Engineer: A glutamate in a helix of the target, the chemotaxis protein CheW from Marivita, has the strands of a 63-residue minibinder gathered around it.

The target sequence is: MTHNTLTNILTFRLGTEKLAIPAEYLREILEMVPVTRVPQASSFATGLINVRGVVVPLTDLRVALQIPRTAPTEDTRVLVLEIMLGEEKSTVAVLADQVEEVTTISRKEIGDVPPVGSPWPPEFVLGVGQLREEFVMLPDLQTIFKTYSAADAAKEKVAA

The starting binder is: MKIIHDRETGIIYVVYDGREMRRRKDVTIPDPETDEEYLPSELDEYVERERAKGVRVVLIDIR

Here is the predicted structure of the unmutated complex.
Amino acid sequence: MTHNTLTNILTFRLGTEKLAIPAEYLREILEMVPVTRVPQASSFATGLINVRGVVVPLTDLRVALQIPRTAPTEDTRVLVLEIMLGEEKSTVAVLADQVEEVTTISRKEIGDVPPVGSPWPPEFVLGVGQLREEFVMLPDLQTIFKTYSAADAAKEKVAA
Amino acid sequence: MKIIHDRETGIIYVVYDGREMRRRKDVTIPDPETDEEYLPSELDEYVERERAKGVRVVLIDIR
Repeated sequence: MTHNTLTNILTFRLGTEKLAIPAEYLREILEMVPVTRVPQASSFATGLINVRGVVVPLTDLRVALQIPRTAPTEDTRVLVLEIMLGEEKSTVAVLADQVEEVTTISRKEIGDVPPVGSPWPPEFVLGVGQLREEFVMLPDLQTIFKTYSAADAAKEKVAA
Repeated sequence: MKIIHDRETGIIYVVYDGREMRRRKDVTIPDPETDEEYLPSELDEYVERERAKGVRVVLIDIR
């Protein structure tokens, strides 16, 4: 009985995939807003948005998770998160095709990603859980952002 | 729609359906912890009151 603590999660969709993140990462949820394109925009880091005067990078987790991208709709949301990247708290934004609910999940209900047959890069997934007979994937946001931040830095050195 | 008190973090989440609240002004948002219910017009005051106590309050519009 080592992990019976309930955790508040936000569930959301990327394509047909149901994902969950800890609700405590959330600062706010926005409708799609104008994006300021930057010179080094990539498929993952598409640009900057203004959140009440604070400049925040907008990112697309579908790139890291190998989920097909679709055009924004009226249901598209921007999840503004505060997460620890290394020893520093960072504010980032992620696209969601649809926000679903805030609920709880027990850590006991979170299992490891199967090593074979999983559609996602296993290094970017913390685990898979089940909510009312529907699977939910918990992405490793810290690893994703660290990987794509390092890739962006390497890209800048090459482009110079 | 509901108010969630996260006892481990001290955060309050106000989860609401903005589409439904724009459609009907008499829909309430329950707080099961206190047995109170709030109209949409009362949410700003609720949030300000809790934040004045030092509580982090996060508004989550699911629609």

How do they meet?

Analyst: That glutamate is Glu24. The binder's Ile11 and Tyr13 rest against it, while Tyr13 and Arg56 hydrogen-bond to its backbone. Nearby, the binder's Ile4, Val15 and Ile60 cover the target's Val102. All structures and outcomes here are computed, with each effect judged from a predicted interface and nothing measured in a lab.

Engineer: Each design mutates the parent sequence, meaning the best binder so far. What about valine 15 to tyrosine with isoleucine 62 to valine?

Analyst: Computed binding goes down sharply, and no reliable pose emerges. In the parent, these strand and loop residues lie against the target's Val102 and Val99, respectively. Tyrosine may crowd one contact or valine fall short of the other.

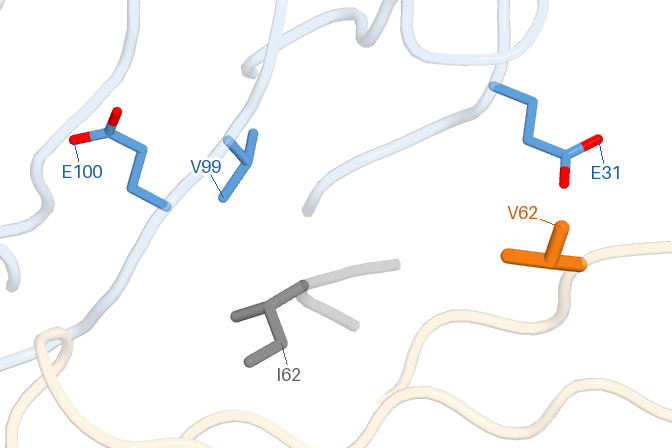
Isoleucine 62 to valine is overlaid on the parent pose near the target's Glu31, Val99 and Glu100, with the old side chain gray, the new one orange and target residues blue. Here and below, any dashes link polar atoms that lie close in one sampled model; the text goes by what most predictions agree on, which may be fewer bonds.

Engineer: And aspartate 6 to glutamine, in the first strand?

Analyst: Predicted affinity is far lower, and the binder's placement becomes uncertain. Asp6 hydrogen-bonds to the target's Asn8. Glutamine can form such bonds too, but it is longer and neutral, so aspartate's short reach or its charge probably matters.

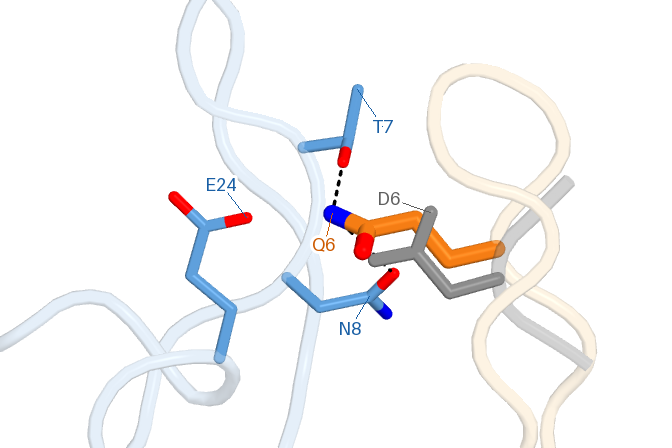
Aspartate 6 to glutamine appears with the target's Thr7, Asn8 and Glu24.

Engineer: What does arginine 56 to proline do in the fifth strand?

Analyst: It is expected to hurt badly, leaving no trustworthy pose. Arg56 bonds to the backbone of the target's Glu24 and leans on Arg27 despite their shared charge. Proline cannot donate that bond and may also distort the strand.

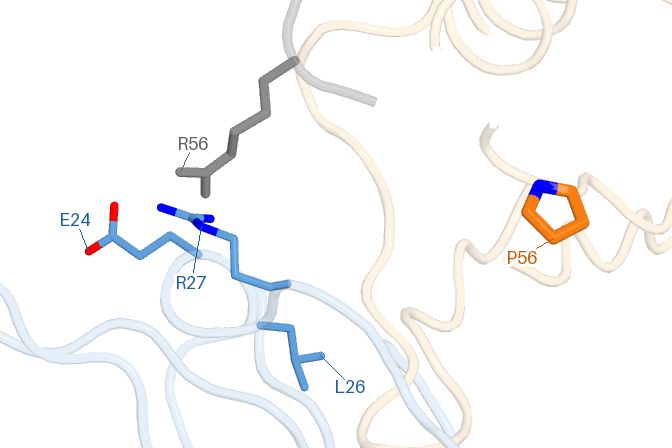
Arginine 56 to proline is overlaid on the parent pose by the target's Glu24, Leu26 and Arg27.

Engineer: Take isoleucine 4 to valine, aspartate 6 to serine, valine 15 to alanine and arginine 63 to glutamine together.

Analyst: They are predicted to weaken binding, with no dependable pose. Smaller side chains at 4 and 15 could uncover the target's Val102, serine may miss Asn8, and glutamine cannot make Arg63's salt bridge to the target's Asp75. No single mutation can be blamed.

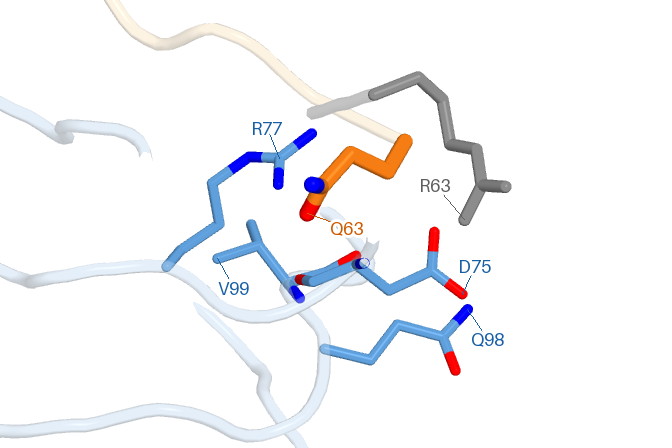
Arginine 63 to glutamine is overlaid on the parent pose near the target's Asp75, Arg77 and Val99.

Engineer: How about valine 15 to isoleucine with arginine 19 to leucine?

Analyst: Computed binding goes down steeply, and the docking is unresolved. Isoleucine adds bulk where Val15 meets the target's Val102. Leucine removes the charge with which Arg19, in the first helix, pairs with the target's Asp75. Either could be responsible.

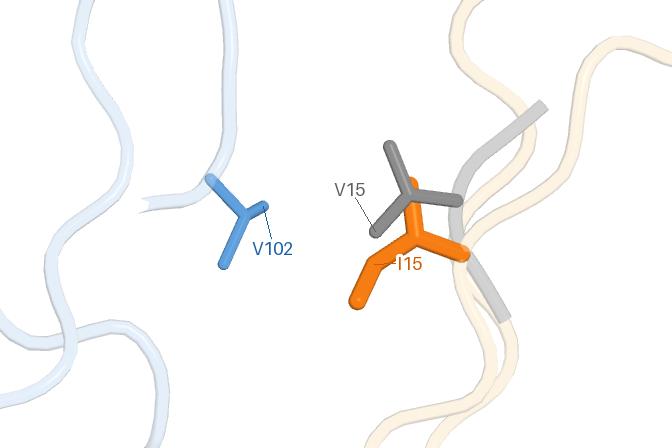
Valine 15 to isoleucine is shown beside the target's Val102.

Engineer: Suppose we combine aspartate 6 to histidine and aspartate 61 to alanine.

Analyst: Predicted affinity is much lower, without a credible pose. Asp61 only grazes the target's Ile29, so I suspect the histidine ring more, since it replaces the small carboxylate that bonds to Asn8.

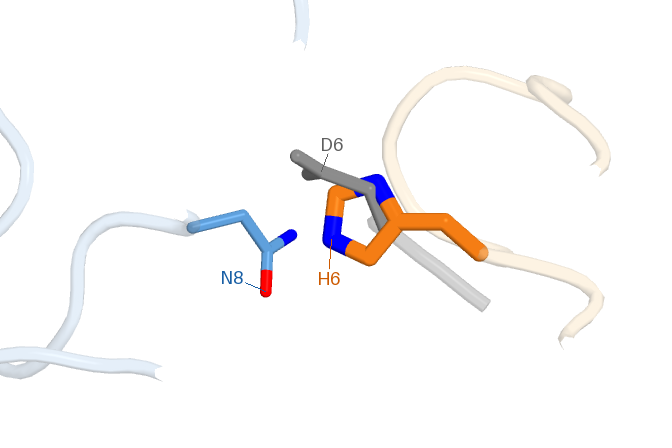
Aspartate 6 to histidine is shown beside the target's Asn8.

Engineer: What happens with valine 58 to tryptophan, in the fifth strand?

Analyst: That is expected to hurt, and the binder finds no clear position. Val58 just brushes the target's Leu26 and Arg27. A light contact need not mean spare room, and the large indole ring may not fit.

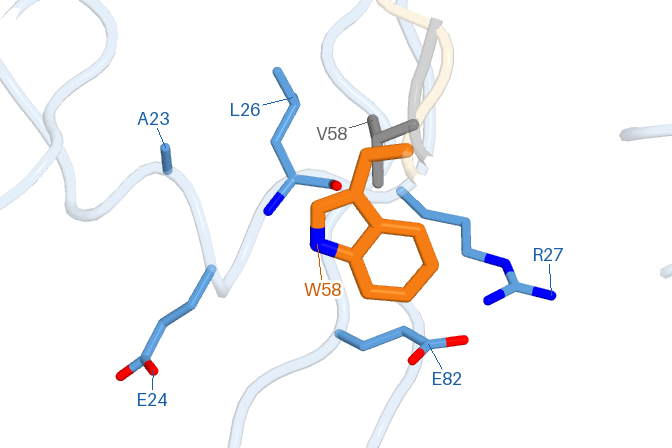
Valine 58 to tryptophan appears near the target's Glu24, Leu26 and Arg27.

Engineer: And threonine 9 to valine with aspartate 61 to asparagine?

Analyst: Computed binding goes up, and both mutations enter the parent sequence. The contacts don't explain it: loop position 9 still skims the target's Glu24, and position 61 still skims Ile29. Shedding a negative charge might suit this acidic surface, but the effects aren't separated.

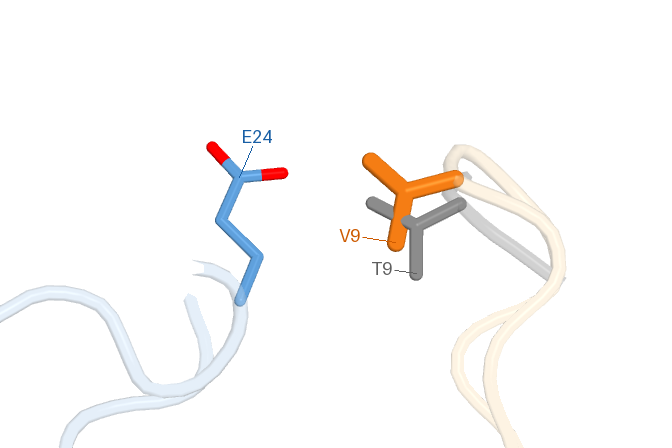
Threonine 9 to valine is shown next to the target's Glu24.

Engineer: What of glutamate 8 to isoleucine with leucine 59 to glycine?

Analyst: The pair is predicted to weaken binding greatly, and no firm pose remains. The binder's Glu8, in a loop, hardly reaches the target's Thr5, and Leu59 hardly reaches Glu28. Such faint contacts explain little, though a flexible glycine could loosen the fifth strand.

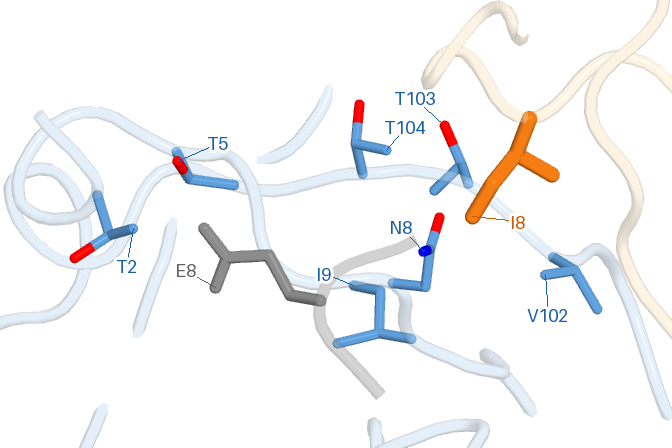
Glutamate 8 to isoleucine is overlaid on the parent pose near the target's Thr2, Thr5 and Asn8.

Engineer: Then isoleucine 60 to methionine, in that same strand?

Analyst: Predicted affinity is higher, so Met60 is carried forward. It keeps isoleucine's contacts with the target's Leu26 and Ile29 but leaves Val102. Elsewhere, the binder's Val9 settles onto Glu24, its Arg22 forms a salt bridge with Glu31, and its Leu59 pairs backbones with Ile29. Methionine's flexibility may let the strands seat better.

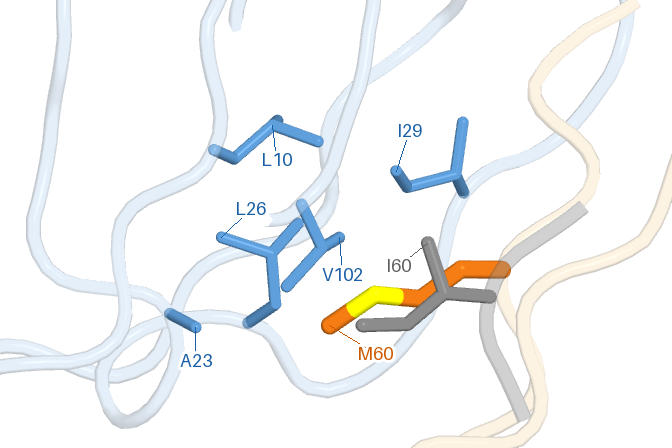
Isoleucine 60 to methionine is shown among the target's Leu26, Ile29 and Val102.

Engineer: How does arginine 56 to isoleucine fare with leucine 59 to phenylalanine?

Analyst: Computed binding goes down a long way, and the pose shifts. Ile56 rests on the target's Ala23 and Glu24 but lacks arginine's hydrogen bonds to the Glu24 and Leu26 backbone. Phe59 extends the backbone pairing to Arg27 and touches Glu28 and Arg52, yet the binder's Asp6 loses Asn8. The added packing apparently cannot make up for the lost bonds.

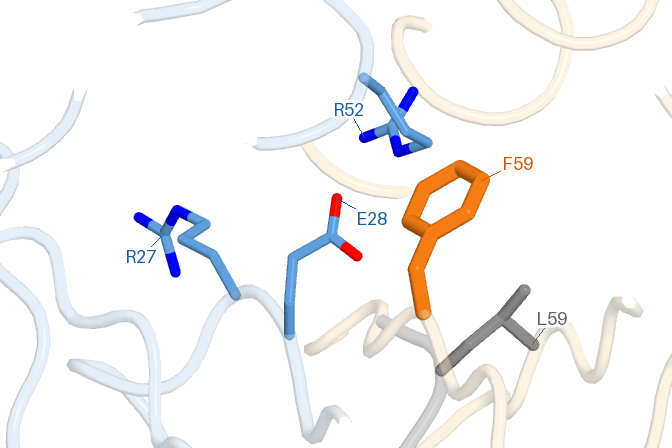
Leucine 59 to phenylalanine appears with the target's Arg27, Glu28 and Arg52.

Engineer: Consider valine 55 to asparagine, valine 58 to arginine, methionine 60 to isoleucine and isoleucine 62 to leucine.

Analyst: That combination is expected to hurt. Position 55 stays clear of the target, and 60 keeps Leu26 and Ile29. Arg58 bonds to the Glu24 backbone but brings positive charge near Arg27, while Leu62 loosens the packing on Val99. The binder's Tyr13 also slips off Asn8, so the cost may be shared.

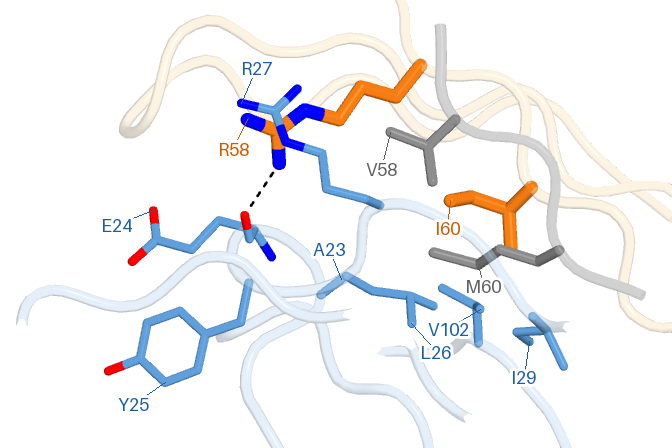
Valine 58 to arginine and methionine 60 to isoleucine appear near the target's Glu24, Leu26, Arg27 and Ile29.

Engineer: What about arginine 63 to glutamate, at the binder's C-terminus?

Analyst: Predicted affinity is lower. The backbone bond to the target's Arg77 survives, but arginine's bond to the Val99 backbone goes. The new carboxylate sits near the target's Glu31, which loses its salt bridge to the binder's Arg22. Charge repulsion is a plausible cause.

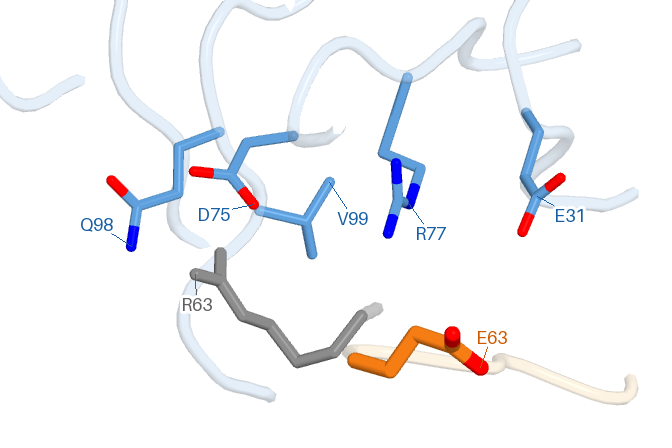
Arginine 63 to glutamate is shown with the target's Glu31, Arg77 and Val99.

Engineer: And isoleucine 11 to leucine, tyrosine 13 to histidine, leucine 59 to phenylalanine and methionine 60 to phenylalanine?

Analyst: This design is predicted to weaken binding severely, with no convincing pose. It alters the second strand where it covers the target's Glu24, and adds rigid rings to the fifth where it meets Leu26 and Ile29. The damage could come from either region.

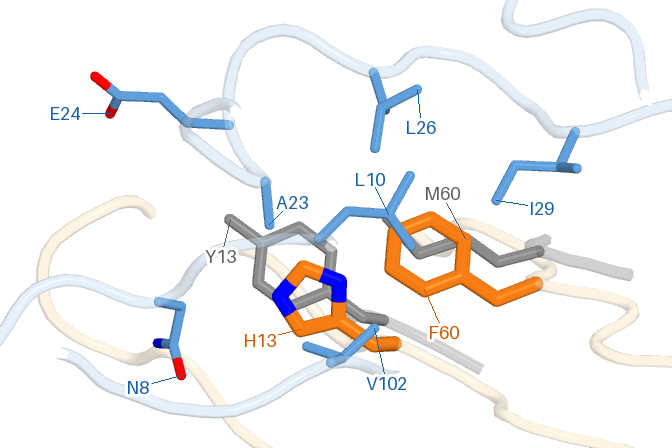
Methionine 60 to phenylalanine and tyrosine 13 to histidine appear near the target's Asn8, Glu24, Leu26 and Ile29.

Engineer: Where does aspartate 6 to proline with arginine 49 to glutamate land?

Analyst: Computed binding goes down heavily, and the arrangement is uncertain. Arg49, in the second helix, has no lasting target contact. Proline is the likelier cause, as its side chain cannot bond to the target's Asn8 and it suits strands poorly.

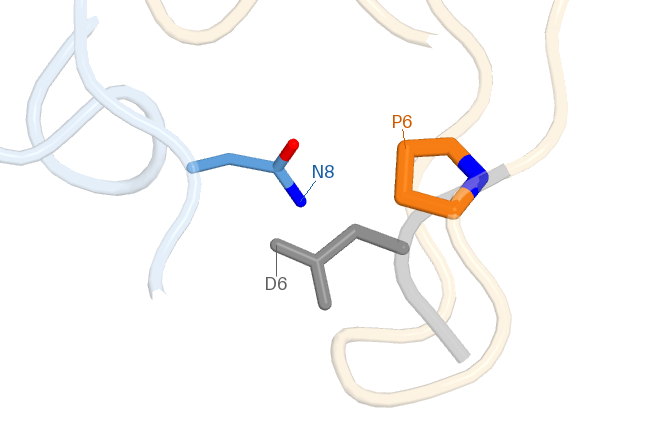
Aspartate 6 to proline is overlaid on the parent pose beside the target's Asn8.

Engineer: How about valine 58 to glycine with isoleucine 62 to leucine?

Analyst: Together they are expected to hurt. Glycine gives up most of valine's packing on the target's Leu26 and Arg27, while Leu62 keeps Val99 and adds Glu101. The binder's Asp44 and Glu48 gain salt bridges to Arg52, but its Ile4 leaves Val102 and its Asn61 loses backbone pairing with Ile29. Those losses seem to dominate.

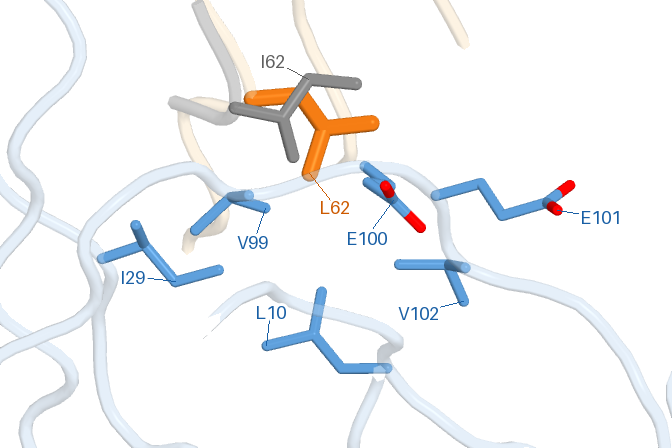
Isoleucine 62 to leucine is shown near the target's Val99, Glu101 and Val102.

Engineer: And those same mutations plus isoleucine 11 to alanine and methionine 60 to isoleucine?

Analyst: Predicted affinity is higher than the parent's, and all four are carried forward. Ala11 withdraws from the target's Glu24, and the binder's Arg56 now lies against it. Gly58 only brushes Arg27, which the binder's Arg51 now leans on. Ile60 keeps Leu26 and trades Ile29 for Val102, and Leu62 moves from Val99 to Glu101. Smaller side chains may let neighbors settle in. Ala11, Ile60 or both make the difference from the previous design.

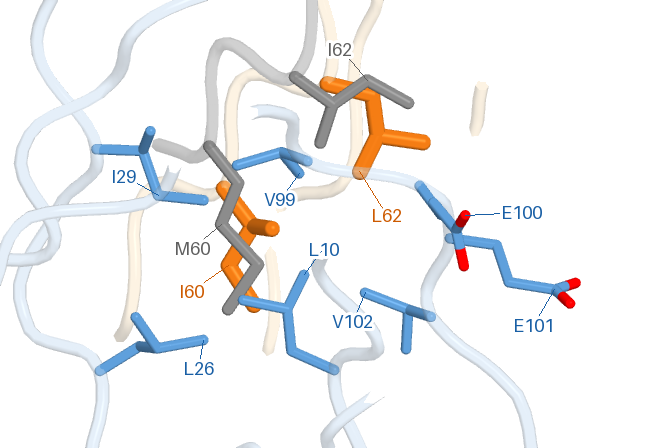
Methionine 60 to isoleucine and isoleucine 62 to leucine appear with the target's Leu26, Ile29, Glu101 and Val102.

Engineer: What does tyrosine 13 to asparagine do alongside valine 15 to isoleucine?

Analyst: Computed binding goes down drastically. Tyr13 spans the target's Asn8, Ala23 and Glu24 and bonds to the Glu24 backbone, whereas asparagine scarcely reaches that patch. The binder's Arg19 and Arg22 also lose their salt bridges. Ile15 still meets Val102, which points toward the missing tyrosine without proving it.

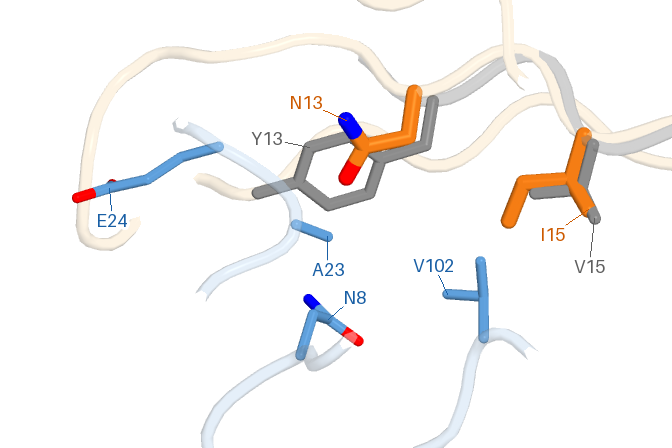
Tyrosine 13 to asparagine and valine 15 to isoleucine appear with the target's Asn8, Ala23, Glu24 and Val102.

Engineer: And tyrosine 13 to phenylalanine, proline 30 to tyrosine, glycine 58 to isoleucine and leucine 62 to isoleucine?

Analyst: They are predicted to weaken binding. Phe13 preserves the ring's packing but has no hydroxyl for the target's Glu24 backbone. Position 30 remains out of contact, Ile58 presses on Glu24 and Leu26, and Ile62 returns to Val99. The binder's Arg51 leaves Arg27, and its Arg22 loses Glu31. The missing hydroxyl and added bulk may both contribute.

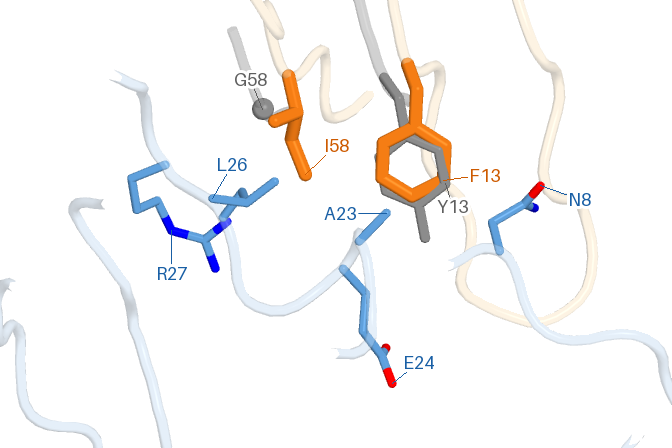
Tyrosine 13 to phenylalanine and glycine 58 to isoleucine appear near the target's Ala23, Glu24, Leu26 and Arg27.

Engineer: Which design comes out best overall?

Analyst: The one carrying Val9, Ala11, Gly58, Asn61 and Leu62, with position 60 back at isoleucine. Its predicted affinity is far higher than the starting binder's, and its interface is modelled with confidence.

Its sequence is: MKIIHDREVGAIYVVYDGREMRRRKDVTIPDPETDEEYLPSELDEYVERERAKGVRVGLINLR

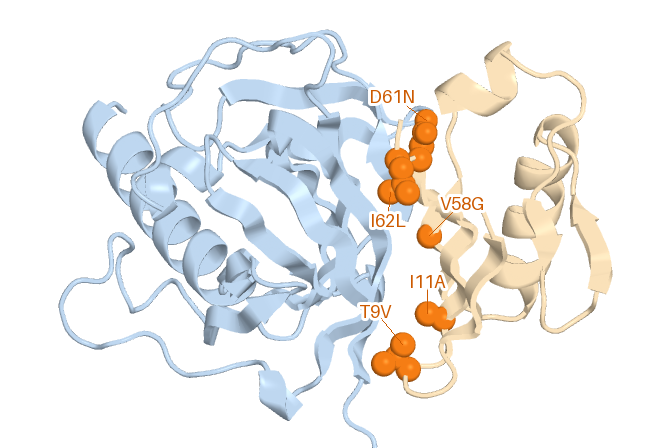
The final complex shows the target in pale blue and the binder in pale orange, with side chains that differ from the start as orange spheres.

Engineer: So what does this target want from a binder?

Analyst: The predictions favor hydrogen bonds to its Glu24 backbone from the binder's Tyr13 and Arg56, and to its Asn8 from Asp6. They favor modest hydrophobic side chains, with valine at 15 on the target's Val102 and isoleucine or methionine at 60 on Leu26, depending on the neighbors. Binder position 59 pairs backbones with the target's Arg27 and Ile29, and arginines at 19 and 22 complement its Asp75 and Glu31. Alanine at 11 and glycine at 58 are favored only as part of a combination.

The predictions argue against replacing Asp6 or Tyr13, putting proline in the contacting strands, placing tryptophan at 58 or making position 63 acidic. They also disfavor trading the hydrogen bonds around Glu24 for extra packing.